User: Which surface of the TRAM domain-containing protein from Verrucomicrobiales is there for this nanobody to cover?

Target: MMEIADRIETVAVIRRVLSPRTCHAVLPNGKEVFGTIGKRQPDFPLHEGASVRIRMHVADFSYGEMLEAA

Starting binder: QVQLQESGGGLVQPGGSLRLSCAASGFTSSLKAMYWVRQAPGEGREWVSVIVIGDGDTYYADSVKGRFTIARDNVKNTLYLLMDSLKSDDTAVYYCAAVSPDYRTRSITTHWGQGTQVTVSS

In silico complex, binder last:
Amino acid sequence: MMEIADRIETVAVIRRVLSPRTCHAVLPNGKEVFGTIGKRQPDFPLHEGASVRIRMHVADFSYGEMLEAA
Amino acid sequence: QVQLQESGGGLVQPGGSLRLSCAASGFTSSLKAMYWVRQAPGEGREWVSVIVIGDGDTYYADSVKGRFTIARDNVKNTLYLLMDSLKSDDTAVYYCAAVSPDYRTRSITTHWGQGTQVTVSS
């Protein structure tokens, strides 16, 4: 499997659901991020307090792509 | 136009400690983040830790959290990785990397060092 060298993946906890595909979530370091389910991904349910795996570019940690329920 | 040079790798026993350094030179004023990536023999590259330039936020891979510390000296333009409680599966070539904007293409340019070997062996 090819690893993406300029992306990181971590688990974040959903703080507030904004739409079926968007939320505010909290990273392990306490920072809030804006999370989105990518256009090419199947939807999965978003619930306050749930954990999600999120991918972020190392150049900008203010938002990320939610990949799956963790 | 950005040059990165790693140092500080070596042979260490399990449970030991090591500090890696990465000196940055050239056009460094536009860097957005610096980070460490490692590659064990026969494996793909794995991100290790990131520090955001400006606000100083840090991020760690789960496999190193609690054992490794990333830090940056802004005066010396030097990135560090303090590695404690080293295990044999930390054996890898560790690369320093940095990202800057490329305004011509509206994208990100990644700059890489040459790598430094860390070997954790009994």

Advisor: The site combines the target's N-terminal stretch, Met2 to Thr10, with strand and loop residues around Leu27 to Lys31 and Met56 to Phe61. Every structure and every effect of a replacement here is computed rather than measured. Numbering runs sequentially along each chain, without an antibody scheme.

User: Would V50G, in the binder's CDR2, strengthen the predicted grip?

Advisor: The starting binder has no reliable placement on the target, so Val50 has no known partners. No, the predicted grip weakens, and glycine leaves the placement unsettled.

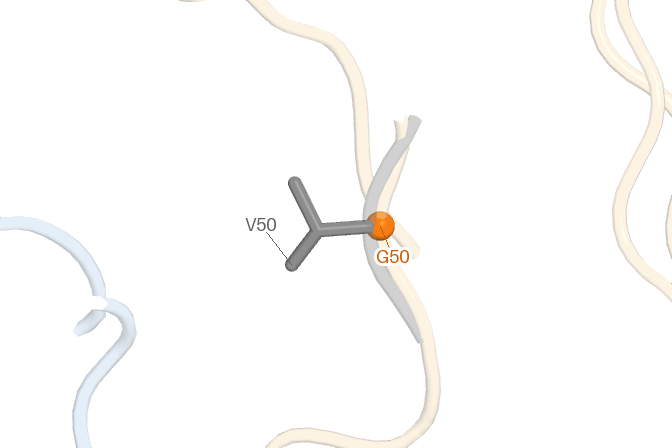
V50G, with the old binder overlaid on the new pose, the old side chain gray and the new orange; target residues, blue in close-ups, are too distant to appear. Here and below, any dashes link polar atoms that lie close in one sampled model; the discussion ignores those that don't recur across predictions.

User: Does V52M compromise predicted binding relative to the running best?

Advisor: Yes, lengthening this CDR2 side chain does. Neither version docks convincingly, so contacts offer no explanation.

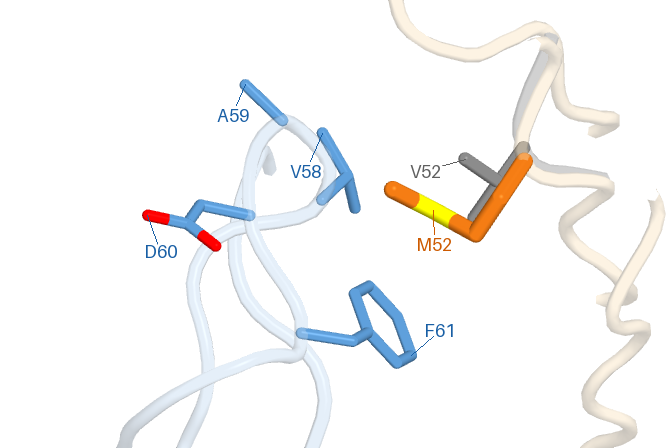
V52M beside target Val58, Ala59, Asp60 and Phe61.

User: Does A33D, in CDR1, cost us anything?

Advisor: Yes, some predicted binding is lost. Aspartate adds a charge, but its surroundings are uncertain.

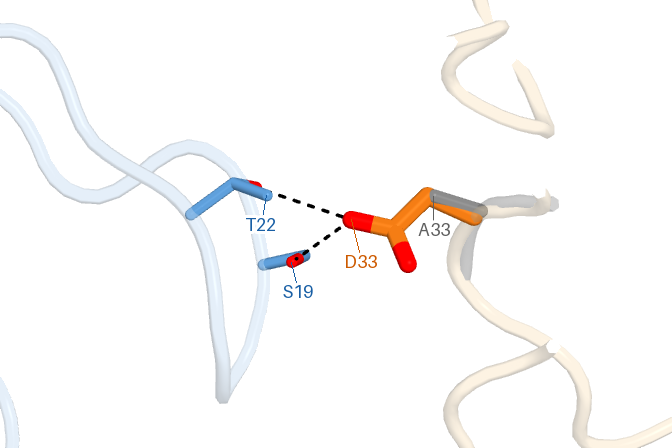
A33D near target Ser19 and Thr22, with the old binder overlaid on the new pose.

User: Would Y59H, in CDR2, strengthen the grip?

Advisor: No, the modelled grip is weaker. Where the smaller, more polar ring would sit is unresolved.

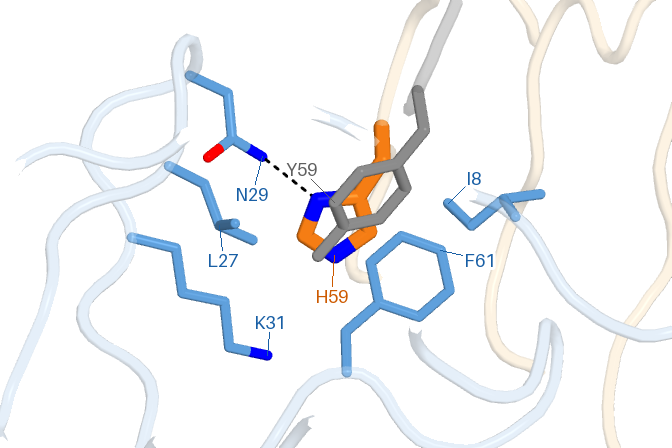
Y59H with target Ile8, Leu27, Asn29, Lys31 and Phe61.

User: Does a candidate combining D55F, D57Q and Y59N compromise binding?

Advisor: Yes, it is predicted to. CDR2 loses two negative charges, but no single replacement can be blamed.

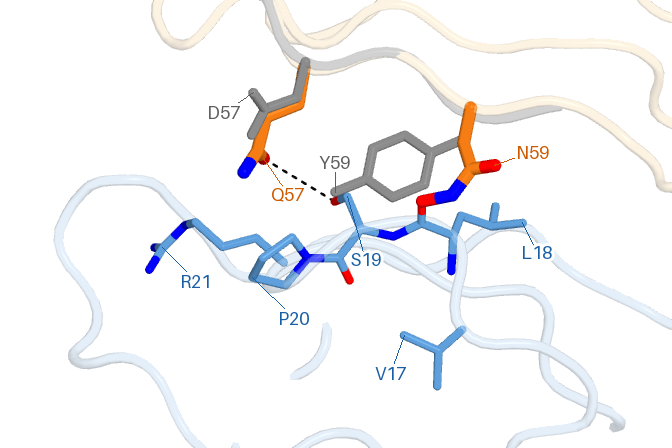
Y59N and D57Q near target Val17 to Arg21, with the old binder overlaid on the new pose.

User: Is there a cost to V50N?

Advisor: Yes, computed binding drops. Both glycine and asparagine fall short of valine, which may reflect a need for hydrophobic bulk, though no dependable pose supports that.

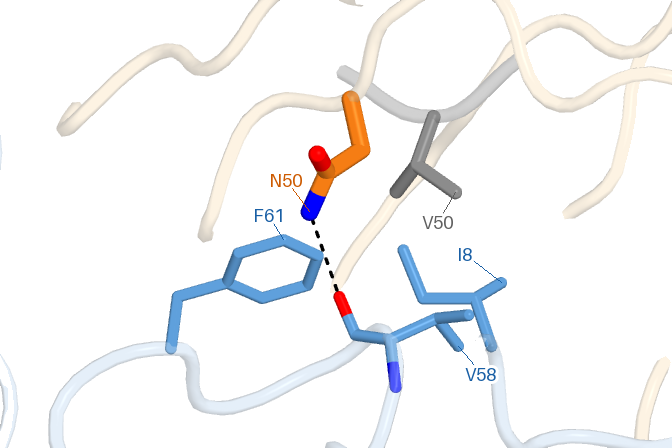
V50N with target Ile8, Val58 and Phe61.

User: Would D57Y tighten the hold?

Advisor: No, the predicted hold loosens. The binder still has no clear orientation, so the cause is unknown.

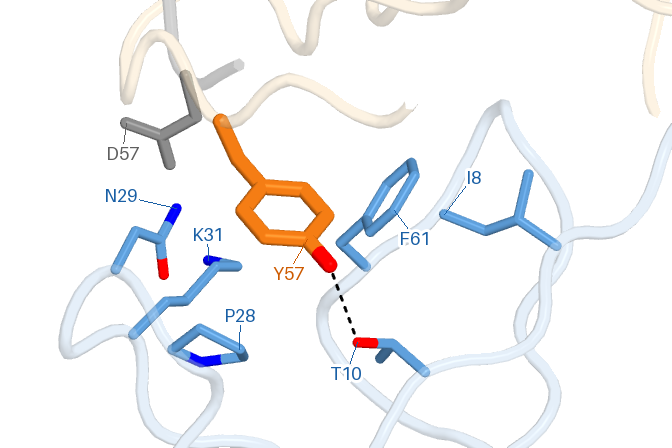
D57Y near target Pro28, Asn29, Lys31 and Phe61.

User: Does V99M, in CDR3, compromise binding?

Advisor: Yes, modelled binding suffers, with no trustworthy contacts to say why.

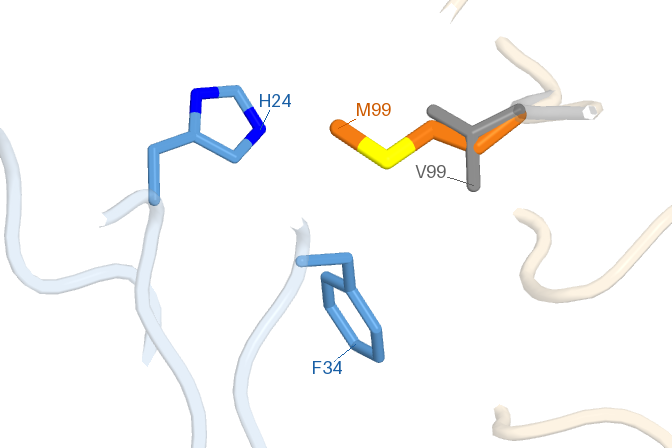
V99M near target His24 and Phe34, with the old binder overlaid on the new pose.

User: Does V99L cost us anything?

Advisor: Yes, predicted binding falls again. Perhaps this position suits compact valine better than longer hydrophobic side chains.

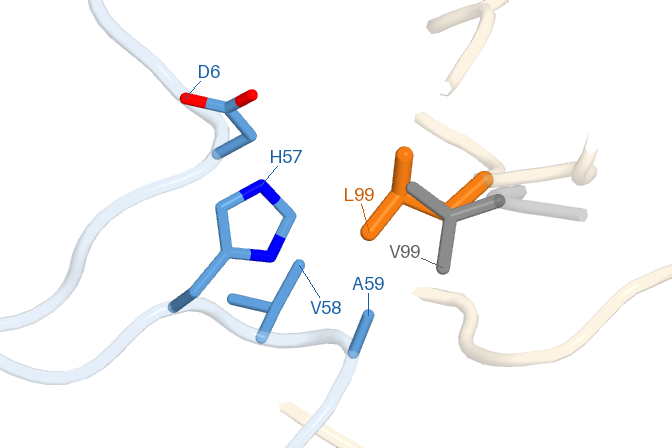
V99L with target Asp6, His57, Val58 and Ala59.

User: Would G54D, in CDR2, strengthen the grip?

Advisor: No, expected binding stays roughly where it was, and the placement stays uncertain. The starting sequence remains the running best.

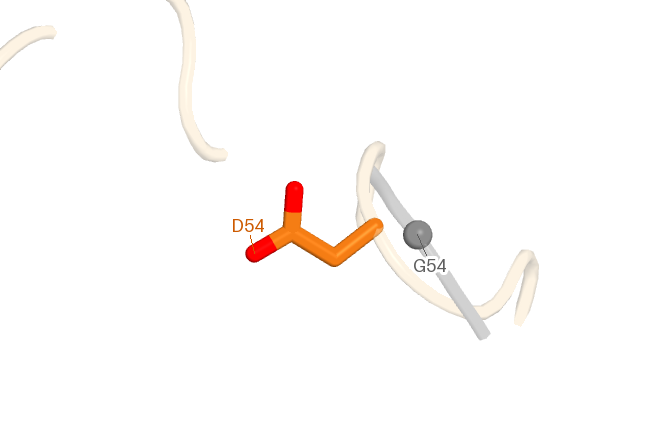
G54D, with no target residue near enough to draw.

User: Does T110K, in CDR3, compromise binding?

Advisor: Thr110 has no assignable partners. No, the replacement is a large predicted improvement, and becomes the running best. The binder now takes a definite pose: Lys110 forms salt bridges with target Glu3 and Asp6, lies against both and Ile4, and hydrogen-bonds to the Ile4 backbone. A long, positive side chain probably anchors this acidic stretch as short, neutral threonine cannot.

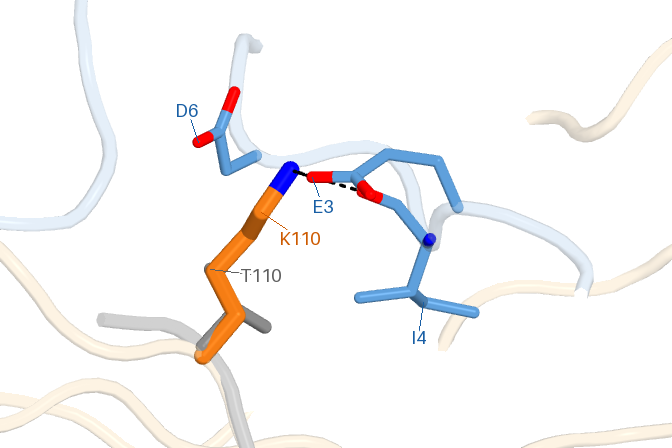
T110K with target Glu3, Ile4 and Asp6.

User: Does V52Q cost us anything?

Advisor: Val52 rests against target Phe61. Yes, predicted binding is lost, so valine stays. Gln52 hydrogen-bonds to the backbone of target Val58 but gives up Phe61. Other contacts shift too, with binder Lys110 no longer lying against target Ile4. The new bond apparently does not repay the lost packing.

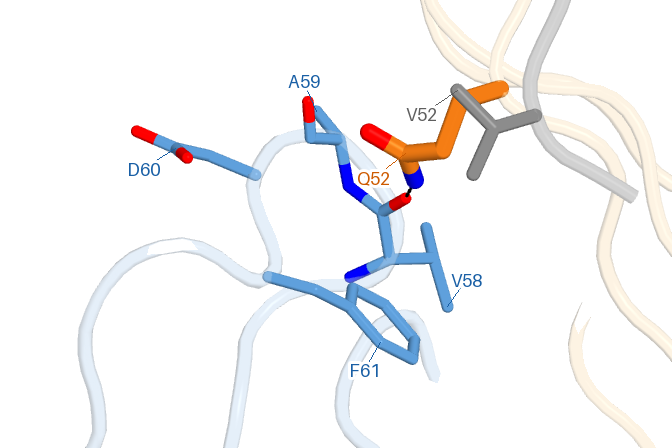
V52Q beside target Val58, Ala59, Asp60 and Phe61.

User: Would Y59L strengthen the grip?

Advisor: Tyr59 touches target Leu27, Asn29 and Phe61. Yes, predicted binding strengthens, and leucine is carried forward. It keeps those partners and adds Pro28. Elsewhere, among other shifts, binder Ala33 meets target Val58 and Ala59. A branched hydrophobic side chain likely fits this largely nonpolar patch better than tyrosine. The earlier histidine and asparagine candidates are consistent with that, though both lack a settled pose and asparagine comes with other replacements.

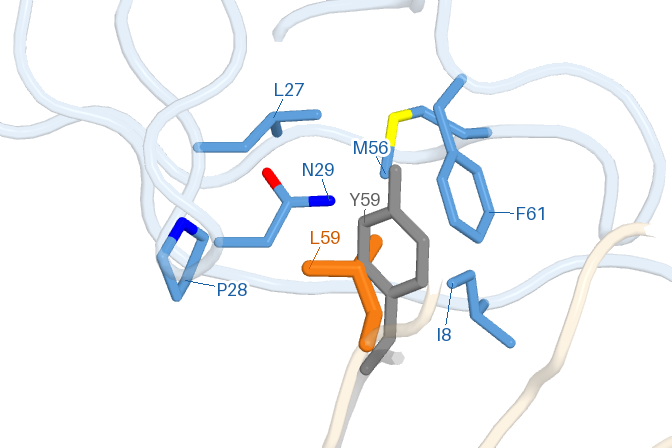
Y59L among target Leu27, Pro28, Asn29 and Phe61.

User: Do T58P, V99S and I108L together compromise binding?

Advisor: Binder Thr58 makes a backbone hydrogen bond to target Asn29, while Val99 touches target Val58 and Ile108 touches target His57. Yes, predicted binding is severely compromised, and the candidate is dropped. The defined pose disappears. Proline lacks a backbone NH and could disrupt that bond, and serine removes hydrophobic surface, but the three effects cannot be separated.

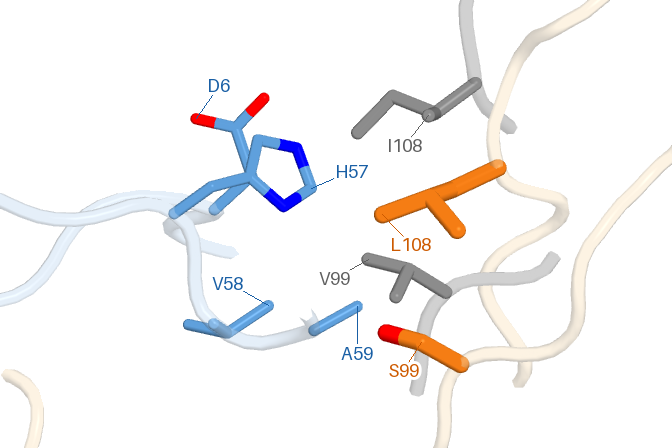
I108L and V99S with target Asp6, His57, Val58 and Ala59.

User: Do V52Q, I108F and T109V cost us anything?

Advisor: Val52 now contacts target Ala59 and Phe61, Ile108 meets target His57, and Thr109 has no consistent partner. No, this candidate gains predicted binding and becomes the running best. Gln52 bonds to the target's Val58 backbone while retaining Phe61, Phe108 spans target His57 and Ala59, and Val109 still lacks a steady partner. Binder Val99 also reaches target His57. Since V52Q alone is unfavorable in the earlier background, its value may depend on its neighbors, or the other replacements may outweigh it. The broader ring at 108 is a plausible contributor, but is not isolated.

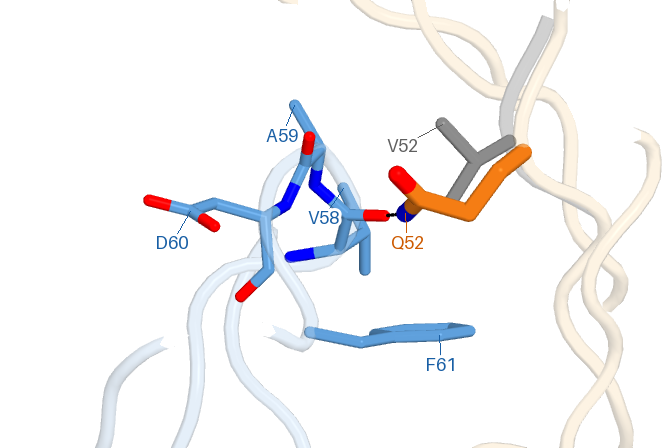
V52Q with target Val58, Ala59, Asp60 and Phe61.

User: Would D57E strengthen the grip?

Advisor: Binder Asp57 lies against target Lys31 and Phe61, forming a salt bridge with the lysine. No, modelled binding stays about level, and aspartate is retained. Glutamate touches both residues, but the salt bridge passes to binder Asp55, which may compensate.

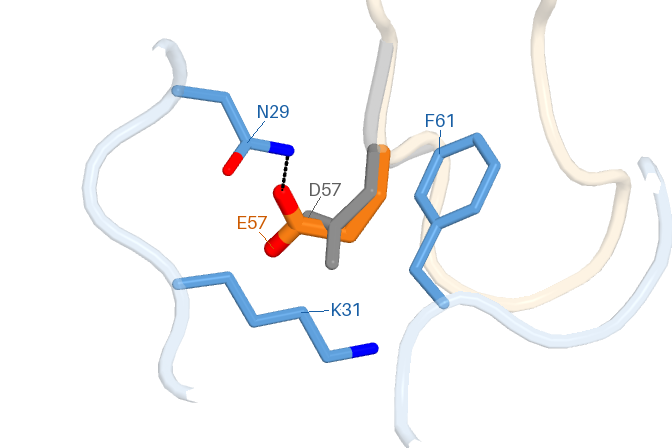
D57E with target Asn29, Lys31 and Phe61.

User: Do Y35F, V99I and F108T compromise binding?

Advisor: Tyr35, in CDR1, contacts target Ile4, Asp6 and Val58 and hydrogen-bonds to the Ala5 backbone. Val99 meets target His57 and Val58, and Phe108 covers target His57 and Ala59. Yes, predicted binding is compromised, so none is kept. Phe35 loses the hydrogen bond and target Asp6, Ile99 keeps the same partners, and Thr108 only grazes target Asp6 and His57. The missing hydroxyl and ring are likely costs, though isoleucine may contribute.

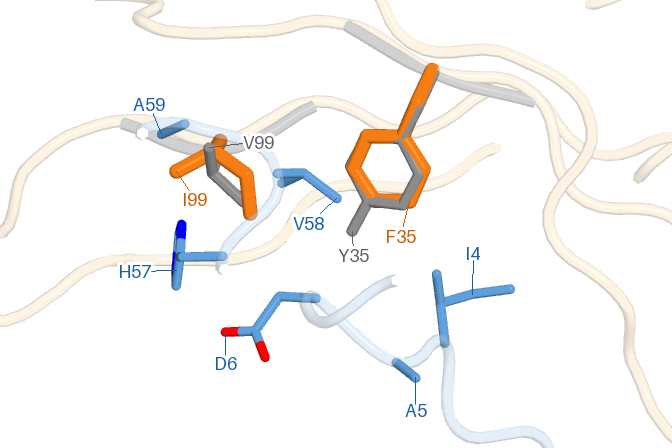
Y35F and V99I with target Ile4 to Asp6 and His57 to Ala59.

User: Does K110R cost us anything?

Advisor: Lys110 now touches target Glu3 and Asp6, with a salt bridge to Glu3 and a hydrogen bond to the Ile4 backbone. There is no cost; predicted binding holds. Arginine keeps both bonds and the Asp6 contact, suggesting that positive charge and reach are what matter. Lysine stays.

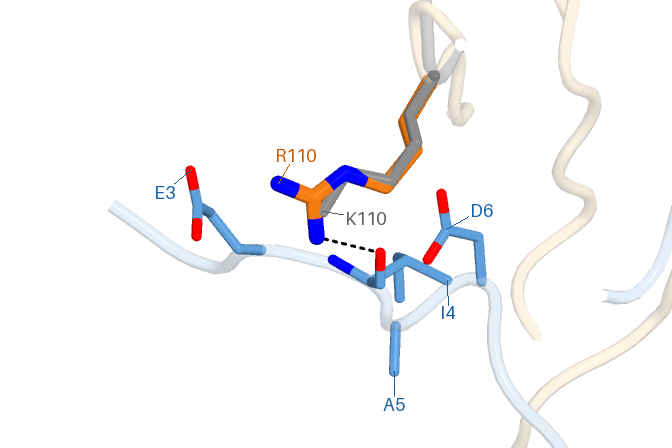
K110R with target Glu3, Ile4, Ala5 and Asp6.

User: Which design comes out best overall?

Advisor: The one carrying V52Q, Y59L, I108F, T109V and T110K. It has a confidently modelled interface and is predicted to bind far better than the start.

Final binder: QVQLQESGGGLVQPGGSLRLSCAASGFTSSLKAMYWVRQAPGEGREWVSVIQIGDGDTLYADSVKGRFTIARDNVKNTLYLLMDSLKSDDTAVYYCAAVSPDYRTRSFVKHWGQGTQVTVSS

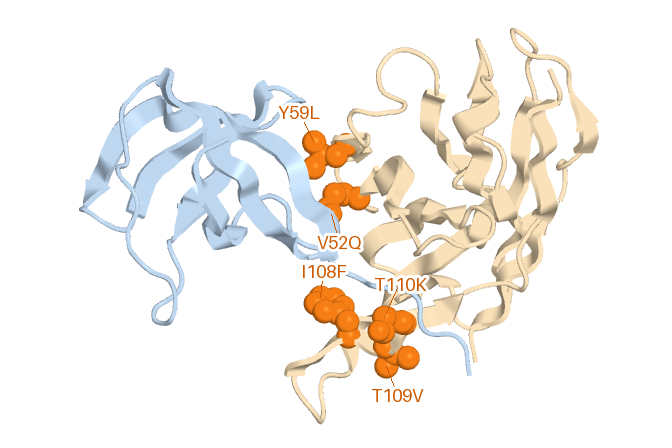
The whole final complex, with the target pale blue, the binder pale orange and side chains that differ from the start as orange spheres.

User: What does this target want from a binder?

Advisor: The predictions most clearly favor a long, positive side chain at binder position 110, lysine or arginine, facing target Glu3 and Asp6. The binder's Tyr35 and framework residues Val37, Arg45, Trp47, Tyr95 and Trp112 hold the same N-terminal stretch through packing and several hydrogen bonds to its backbone, although those framework positions are untested.

Around target Phe61, they favor hydrophobic Val50 and Leu59 on the binder, with an acidic residue at 57 beside target Lys31. Along target His57 to Ala59, they favor small Ala33 and compact Val99, plus Gln52 and aromatic Phe108, which are supported only as a set with Val109.

They discourage glutamine at 52 as a lone replacement, and combinations that put proline at 58 and serine at 99, or strip both the Tyr35 hydroxyl and the Phe108 ring. With less structural support, they also disfavor aspartate at 33, glycine or asparagine at 50, methionine at 52, tyrosine at 57, histidine at 59 and longer side chains at 99.